# Shaping a nanobody against a death-on-curing toxin

Target, a type II toxin-antitoxin system death-on-curing family toxin from Weissella cibaria: MSQVKYLTAAEVLHLNETAIATLGGGNAGVQSPRAFDVVITQPQQIVFGQEMYPTIWLKAAYMMQQIVKTPVFVDGSKRTAMLVVQTFLTANGYDPRQIFLKMYRRLRLK

Starting nanobody, numbered sequentially along its chain: QVQLVETGGGLVQPGGSLRLSCTASGFTFNSKFLTWYRQAPGKQRELVAVIITIINQINYTDSVRGRFTISRDNTKNMVYLQMNSLKPEDTAVYYCNVNYDDSWGQGTQVTVSS

A model of the two together, with the target as the first chain:
């Protein structure tokens, strides 16, 4: 059966650029290269032979939380997180409409 | 206001083919997700196929992979769903959608029956 399709660093940066273009202002780009690398690599992390984020939903939630709560990008963090999660879920055959609103609302309340 | 019109549905025998079309007023260059959904009687609407325009990738739900093909024509502002090897379980009303928006057209009925 198919393995999880992870977004590349180039794809995630492109999503940030798209988010900035849609906002009509702000600066695209990575503010913290280390935080950016963690967003790309952490969802795939295996420790002692076990996935740290064993479901697609935990992987998506991790990426959304880190992009929103950490200064990964110069600007556009919330919109970038939305696009990253929508793209990641969609690329893996999931319908983001069913989970995205729950994830987005939880982050906004906090 | 975005308006979506789905056409091309009909009654076909198992193994047959149909091509659905979607015309959207207000389709723009910044469309990020172009999708087809379907809703069978008594079931919730489900995602069938998607073009992820910003990374140039296409995906399908497992039950239609290899049988259905989503495509678009940017010059005509149209999205298509080519459905081959149709099965009775494909019977549903089919809807297109843009950017996972809450705007829906009337849909087009596809019925696969002998």
């Amino acid at each position: 059966m198919s393995q999880v399709k992870y977004l590349t660093a180039a794809e995630v940066l492109h999503l940030n650029e798209t988010a900035i273009a849609t906002l009509g202002g702000g600066n695209a780009g990575v503010q913290s290269p280390r935080a950016f690398d963690v967003v790309i690599t952490q969802p795939q992390q295996i420790v002692f032979g076990q996935e740290m984020y064993p479901t697609i939903w935990l992987k998506a939630a991790y990426m959304m939380q880190q992009i929103v709560k950490t200064p990964v990008f110069v600007d556009g963090s919330k919109r970038t997180a939305m696009l990253v999660v929508q793209t990641f879920l969609t690329a893996n055959g999931y319908d983001p409409r069913q989970i995205f609103l729950k994830m987005y609302r939880r982050l906004r309340l906090k | 206001q975005v308006q979506l019109v789905e056409t091309g549905g009909g009654l076909v025998q198992p193994g047959g083919s149909l091509r659905l079309s979607c015309t959207a007023s207000g389709f723009t260059f910044n469309s990020k997700f172009l999708t087809w959904y379907r809703q069978a009687p008594g079931k919730q609407r489900e995602l069938v196929a998607v073009i992820i325009t910003i990374i140039n990738q296409i995906n399908y739900t497992d039950s239609v992979r290899g049988r259905f093909t989503i495509s678009r024509d940017n010059t005509k502002n149209m999205v298509y769903l080519q459905m081959n090897s149709l099965k009775p379980e494909d019977t549903a009303v089919y809807y297109c959608n843009v950017n996972y928006d809450d705007s829906w057209g009337q849909g087009t009925q596809v019925t696969v029956s002998s």

Every structure and binding outcome here comes from computation, not from experiment.

## CDR2 and CDR3

Q: Step 1 makes the nanobody swaps Ile54→Val/Tyr100→Phe. What happens?

A: Predicted binding is stronger, and both swaps are kept. In CDR2, Val54 still rests on the target's helical Leu15 and Thr18 and adds His14. In CDR3, Phe100 lacks the hydroxyl that hydrogen-bonded to target Thr90, but packs against that residue, Gln86 and Pro96. Nonpolar contact may suffice here, though neither swap can be credited alone.

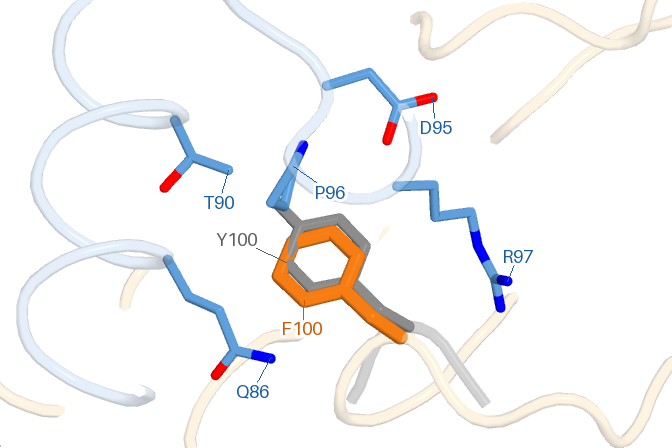
Tyr100→Phe near target Gln86, Thr90, Pro96 and Arg97, with the old side chain gray, the new one orange and target residues blue. In every panel, a dashed line is a polar contact in that particular model; a bond that most other predictions lack is treated as absent in the text.

Q: How does Ile55→Arg/Asp102→Phe fare in step 2?

A: It is computed to be strongly unfavorable, and step 1 remains the best design so far. Ile55 lay against target Glu11 and Thr87, while Asp102 formed a salt bridge with target Arg97. Phenylalanine cannot supply that charge, but no reliable binding arrangement emerges to show which swap is responsible.

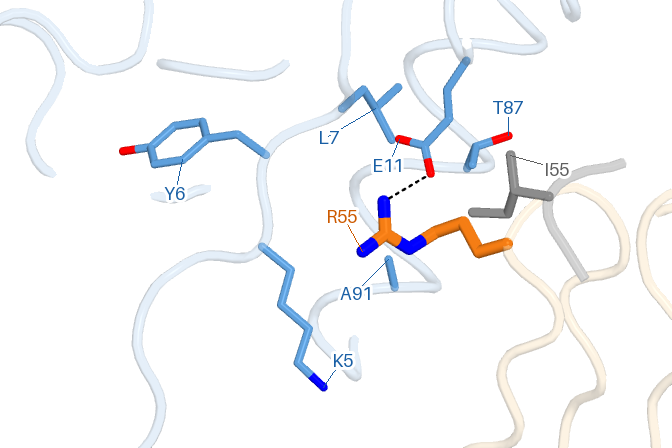
Ile55→Arg near target Tyr6, Leu7, Glu11 and Thr87.

Q: What about Val54→Asn/Ile55→Lys in step 3?

A: Predicted binding is much weaker, so the pair is dropped. Two hydrophobic CDR2 residues turn polar together, and the nanobody's placement becomes uncertain. Asparagine is plausibly a poor cover for target Leu15, which Val54 touched.

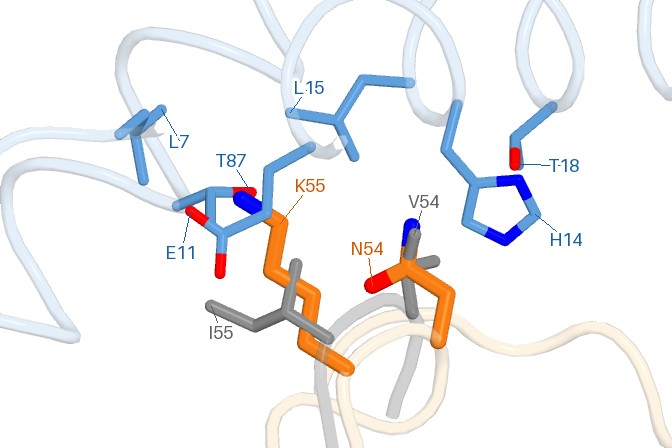
Val54→Asn/Ile55→Lys laid onto the earlier design's pose, near target Glu11, His14, Leu15 and Thr18.

## Around target Thr90 and Pro96

Q: Step 4 tries Phe33→Ser/Asn59→Asp. Does the complex benefit?

A: The pair is predicted to destabilize it severely and is discarded; no dependable pose is found. Serine removes the CDR1 ring that covered target Gln86 and Thr87. Asn59 hydrogen-bonded to the target backbone at Thr90 and Ala91, and aspartate, unlike asparagine, normally cannot donate such bonds.

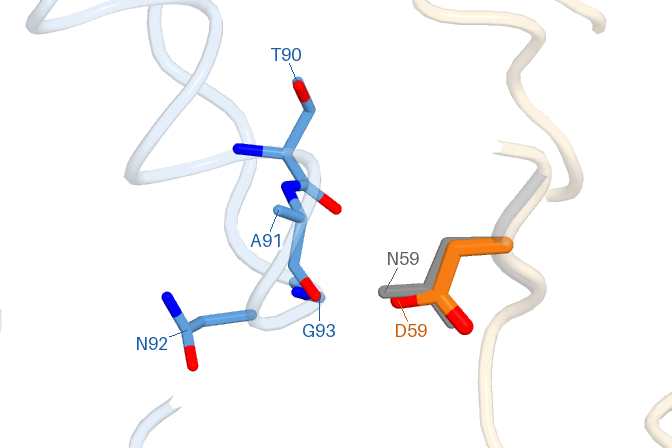
Asn59→Asp laid onto the earlier design's pose, near target Thr90, Ala91, Asn92 and Gly93.

Q: What does Ile52→Thr/Asp101→Phe do in step 5?

A: It is expected to hurt badly and is set aside. Ile52 packed against target Thr87, Thr90 and Ala91, whose methyl groups probably suit it better than a smaller, polar threonine. Asp101 bonded to target Arg97 through its own backbone. The variant docks too uncertainly to reveal new contacts.

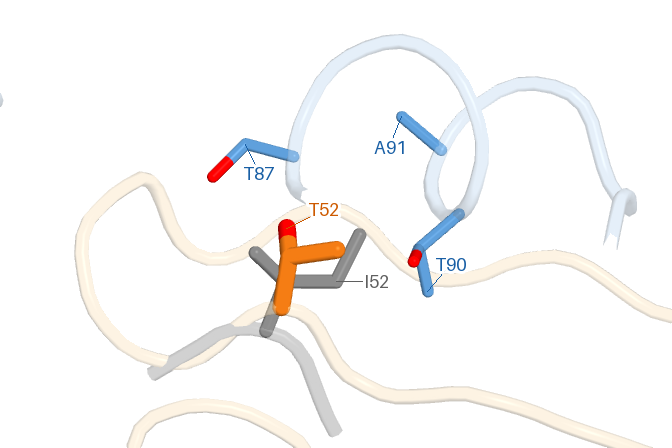
Ile52→Thr near target Thr87, Thr90 and Ala91.

Q: And Phe100→Leu/Asp101→Thr in step 6?

A: The modelled interface deteriorates, so step 1 still leads. Thr101 preserves the backbone bond to target Arg97. Leu100 packs against Arg97 but loses its own backbone bond there and its contact with target Thr90. Framework Tyr37 also slips off Arg97, whose neighborhood loses a negative charge.

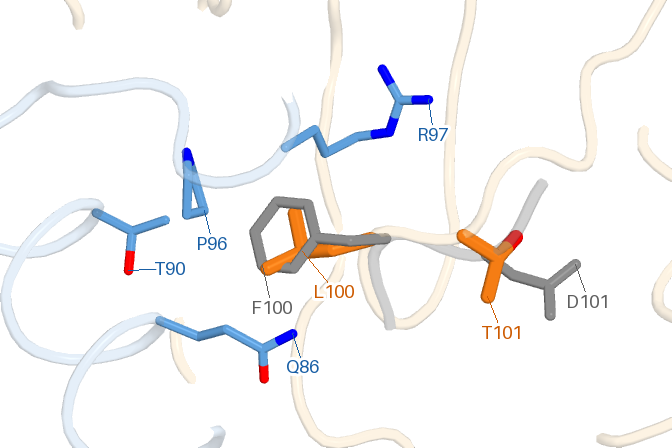
Phe100→Leu/Asp101→Thr near target Gln86, Thr90, Pro96 and Arg97.

Q: Step 7 brings Lys32→Leu/Phe100→Ala. What follows?

A: The modelled interface improves, giving a new best design so far. In CDR1, Leu32 keeps lysine's contacts with target Thr18 and Leu83 and adds Leu15, so an uncharged side chain seems suited to these leucines. Ala100 touches only target Pro96, but the nanobody's Phe33 now reaches Thr90 and Pro96, perhaps using the vacated room. Its Gln57 also gains a hydrogen bond to the backbone of target Ala91.

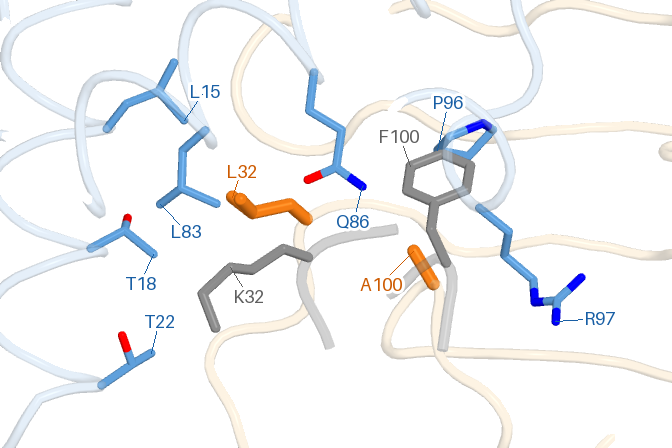
Lys32→Leu/Phe100→Ala near target Leu15, Thr18, Leu83 and Pro96.

Q: Building on that, how does Phe33→Leu/Val50→Thr perform in step 8?

A: Predicted binding is far weaker, and neither swap stays. Leu33 holds target Gln86 and Thr90 but gives up Thr87 and Pro96. Thr50 only grazes target Thr90, where Val50 packed. Small gains elsewhere apparently cannot make up for the thinner coverage.

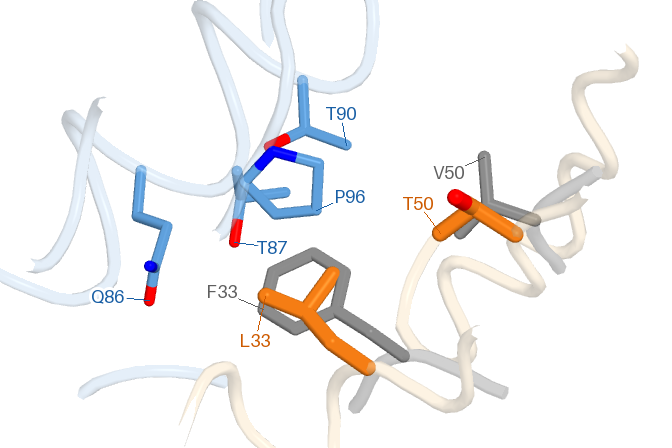
Phe33→Leu/Val50→Thr near target Gln86, Thr87, Thr90 and Pro96.

Q: What comes of Ile52→Gln/Val54→Thr in step 9?

A: The pair is computed to be highly unfavorable and is dropped. Thr54 retains target His14 and Leu15 and adds a hydrogen bond to Thr18. However, Gln52 leaves target Thr90 and Ala91 for Thr87, and the nanobody's Leu32 loses Leu15 and Thr18. The new bond seems a poor trade for that packing.

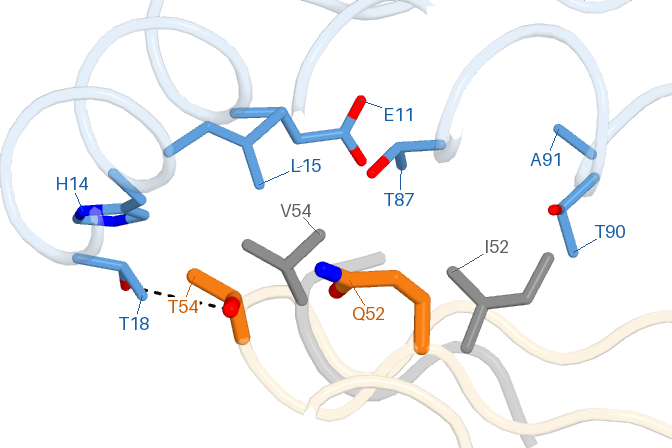
Ile52→Gln/Val54→Thr near target Leu15, Thr18, Thr87, Thr90 and Ala91.

Q: Step 10 combines Phe33→Leu/Asp102→His. What is the effect?

A: It is predicted to destabilize the complex greatly, leaving step 7 in front. Leu33 misses target Thr87 again, and His102 merely brushes target Arg97 where aspartate made a salt bridge. Both pairs containing Leu33 fare poorly, which points toward a preference for the broad ring without proving it.

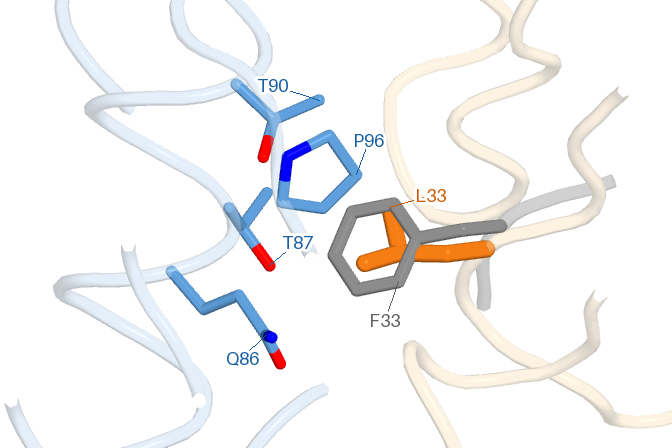
Phe33→Leu near target Gln86, Thr87, Thr90 and Pro96.

## Around target Glu11 and Arg97

Q: How does Asn30→His/Ile55→Arg turn out in step 11?

A: It is expected to help, and this becomes the best design so far. In CDR1, Asn30 hardly reached the target, whereas His30 packs against its Ala21 and Thr22. Arg55 trades isoleucine's packing on target Leu7 and Thr87 for a salt bridge with Glu11 and a hydrogen bond to the backbone of Tyr6. Arg55 also appeared in step 2, so that result probably reflected Asp102→Phe or the earlier background.

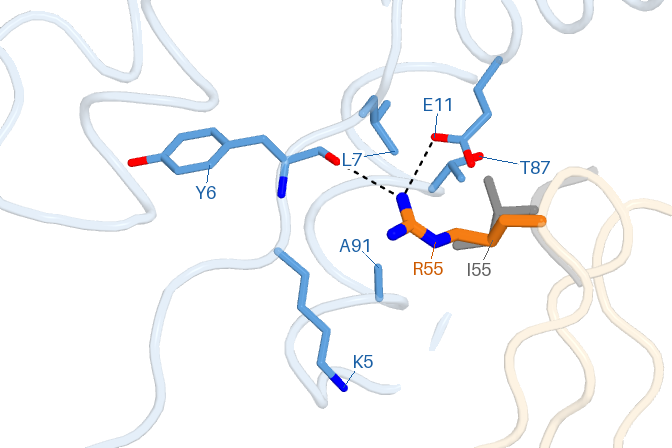
Ile55→Arg near target Tyr6, Leu7, Glu11 and Thr87.

Q: What happens with Arg55→Asn/Asp102→Gly in step 12?

A: The modelled interface deteriorates sharply, and the swaps are abandoned. The salt bridges to target Glu11 and Arg97 both vanish: Asn55 only skims target Thr90, and Gly102 makes no lasting contact. The nanobody sits differently, suggesting that these charge pairs help orient it.

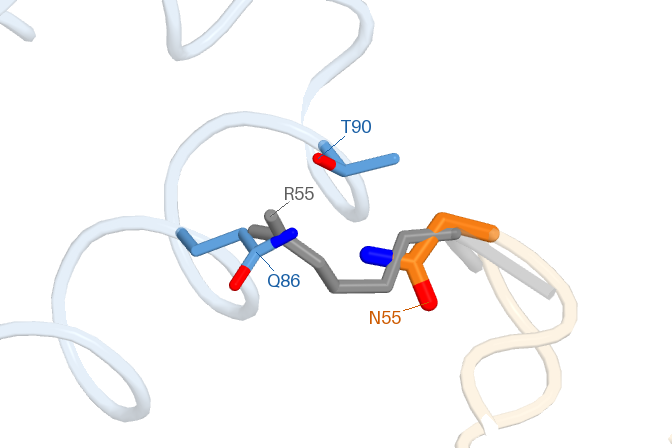
Arg55→Asn near target Gln86 and Thr90, with the old binder laid onto the new pose.

Q: Step 13 tests Thr35→Gly/Asp102→Glu. How does it compare?

A: Predicted binding is weaker, so step 11 holds. Glu102 keeps the salt bridge to target Arg97 and adds contact with Leu101, while Gly35 loses threonine's faint touch on target Pro96. The nanobody's Val50 comes off Thr90, and its Asp101 loses the backbone bond to Arg97. Either the longer acid or the more flexible glycine could be responsible.

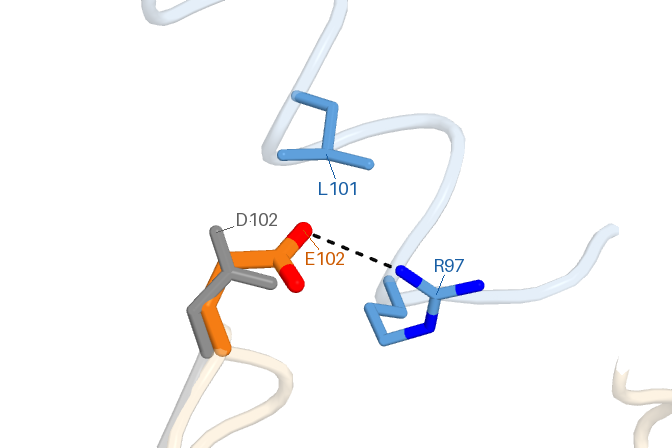
Asp102→Glu near target Arg97 and Leu101.

Q: What does Val54→Tyr/Arg55→Lys bring in step 14?

A: It is expected to hurt considerably and is not kept. Lys55 still pairs with target Glu11 but lacks arginine's bond to the Tyr6 backbone. Bulky Tyr54 loses target Leu15, and the nanobody's His30 leaves Ala21 and Thr22. Keeping the charge appears insufficient when the surrounding fit changes.

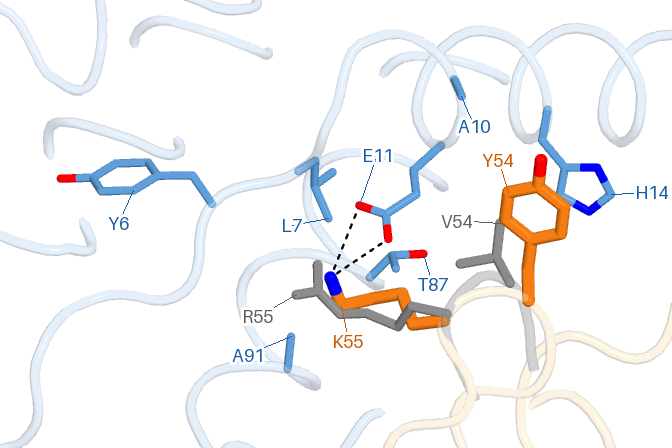
Val54→Tyr/Arg55→Lys near target Tyr6, Leu7, Glu11 and His14.

## Around target Ala91 and Leu15

Q: Step 15 introduces Gln57→Met/Ala100→Val. What results?

A: The pair is computed to be very unfavorable and is discarded. Met57 packs against target Lys5 and Ala91 but cannot reproduce glutamine's hydrogen bond to the Ala91 backbone. Val100 keeps target Pro96 and adds the target's own Phe100, while the nanobody's Val54 loses Leu15. These modest shifts do not fully explain so large a drop.

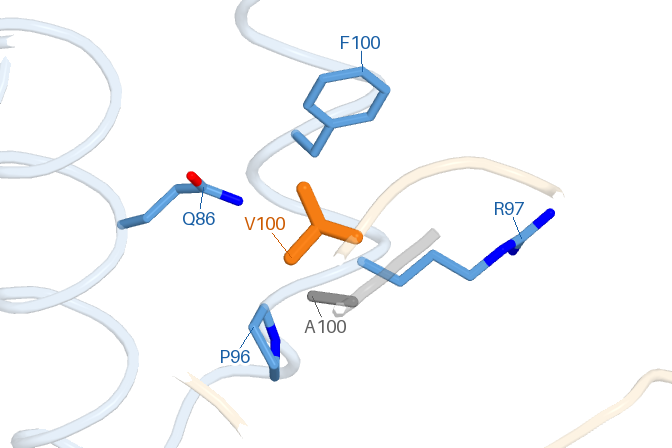
Ala100→Val near target Gln86, Pro96, Arg97 and Phe100.

Q: How does Leu32→Thr/Asn59→His do in step 16?

A: Predicted binding is much weaker, and both swaps are dropped. The shorter Thr32 retains target Leu83 but loses Leu15 and Thr18. His59 forfeits asparagine's bond to the backbone of target Thr90 and scarcely touches Gly93. Either loss could account for the decline.

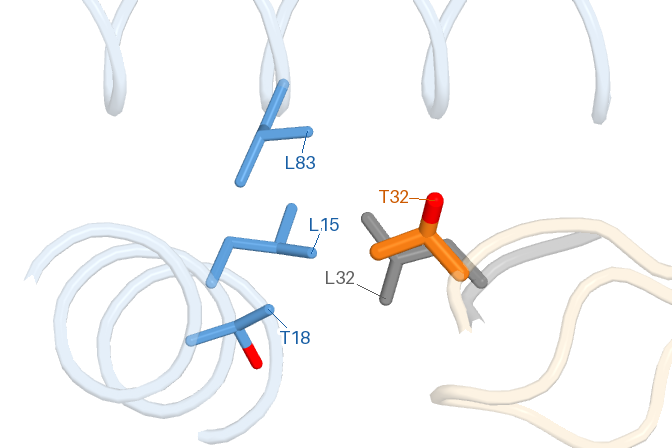
Leu32→Thr near target Leu15, Thr18 and Leu83.

## What this target wants

The best design overall comes from step 11. It carries Asn30→His/Lys32→Leu/Ile54→Val/Ile55→Arg/Tyr100→Ala, and its confidently modelled interface is predicted to be far better than the starting one.

Final sequence: QVQLVETGGGLVQPGGSLRLSCTASGFTFHSLFLTWYRQAPGKQRELVAVIITVRNQINYTDSVRGRFTISRDNTKNMVYLQMNSLKPEDTAVYYCNVNADDSWGQGTQVTVSS

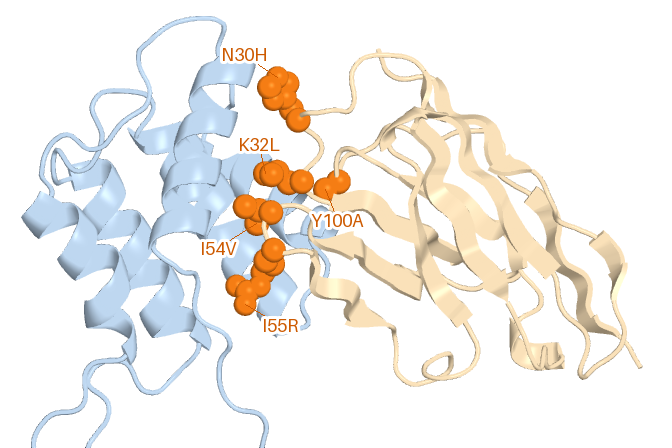
The whole final complex, with the target pale blue, the nanobody pale orange and side chains that differ from the start as orange spheres.

Swaps always came in pairs, so preferences at single positions are inferences. The predictions favor hydrophobic packing on the target's helices: Leu32 against Leu15, Thr18 and Leu83; a compact Val54 against His14 and Leu15; and Phe33, Val50 and Ile52 around Thr90. His30 extends this coverage to target Ala21 and Thr22. Alanine suffices at nanobody position 100, although no simple size rule fits there.

They also favor complementary charges, with Arg55 facing target Glu11 and Asp102 facing target Arg97. The amides of Gln57 and Asn59 bond to the target backbone at Ala91 and Thr90. Framework Tyr37 and Leu47, never varied, meet target Asp95.

On these predictions, avoid shrinking Phe33, placing polar residues at nanobody positions 32, 50, 52 or 54, or replacing Asp102 or those two amides. An added hydrogen bond or a conserved charge is not expected to make up for a poorer fit nearby.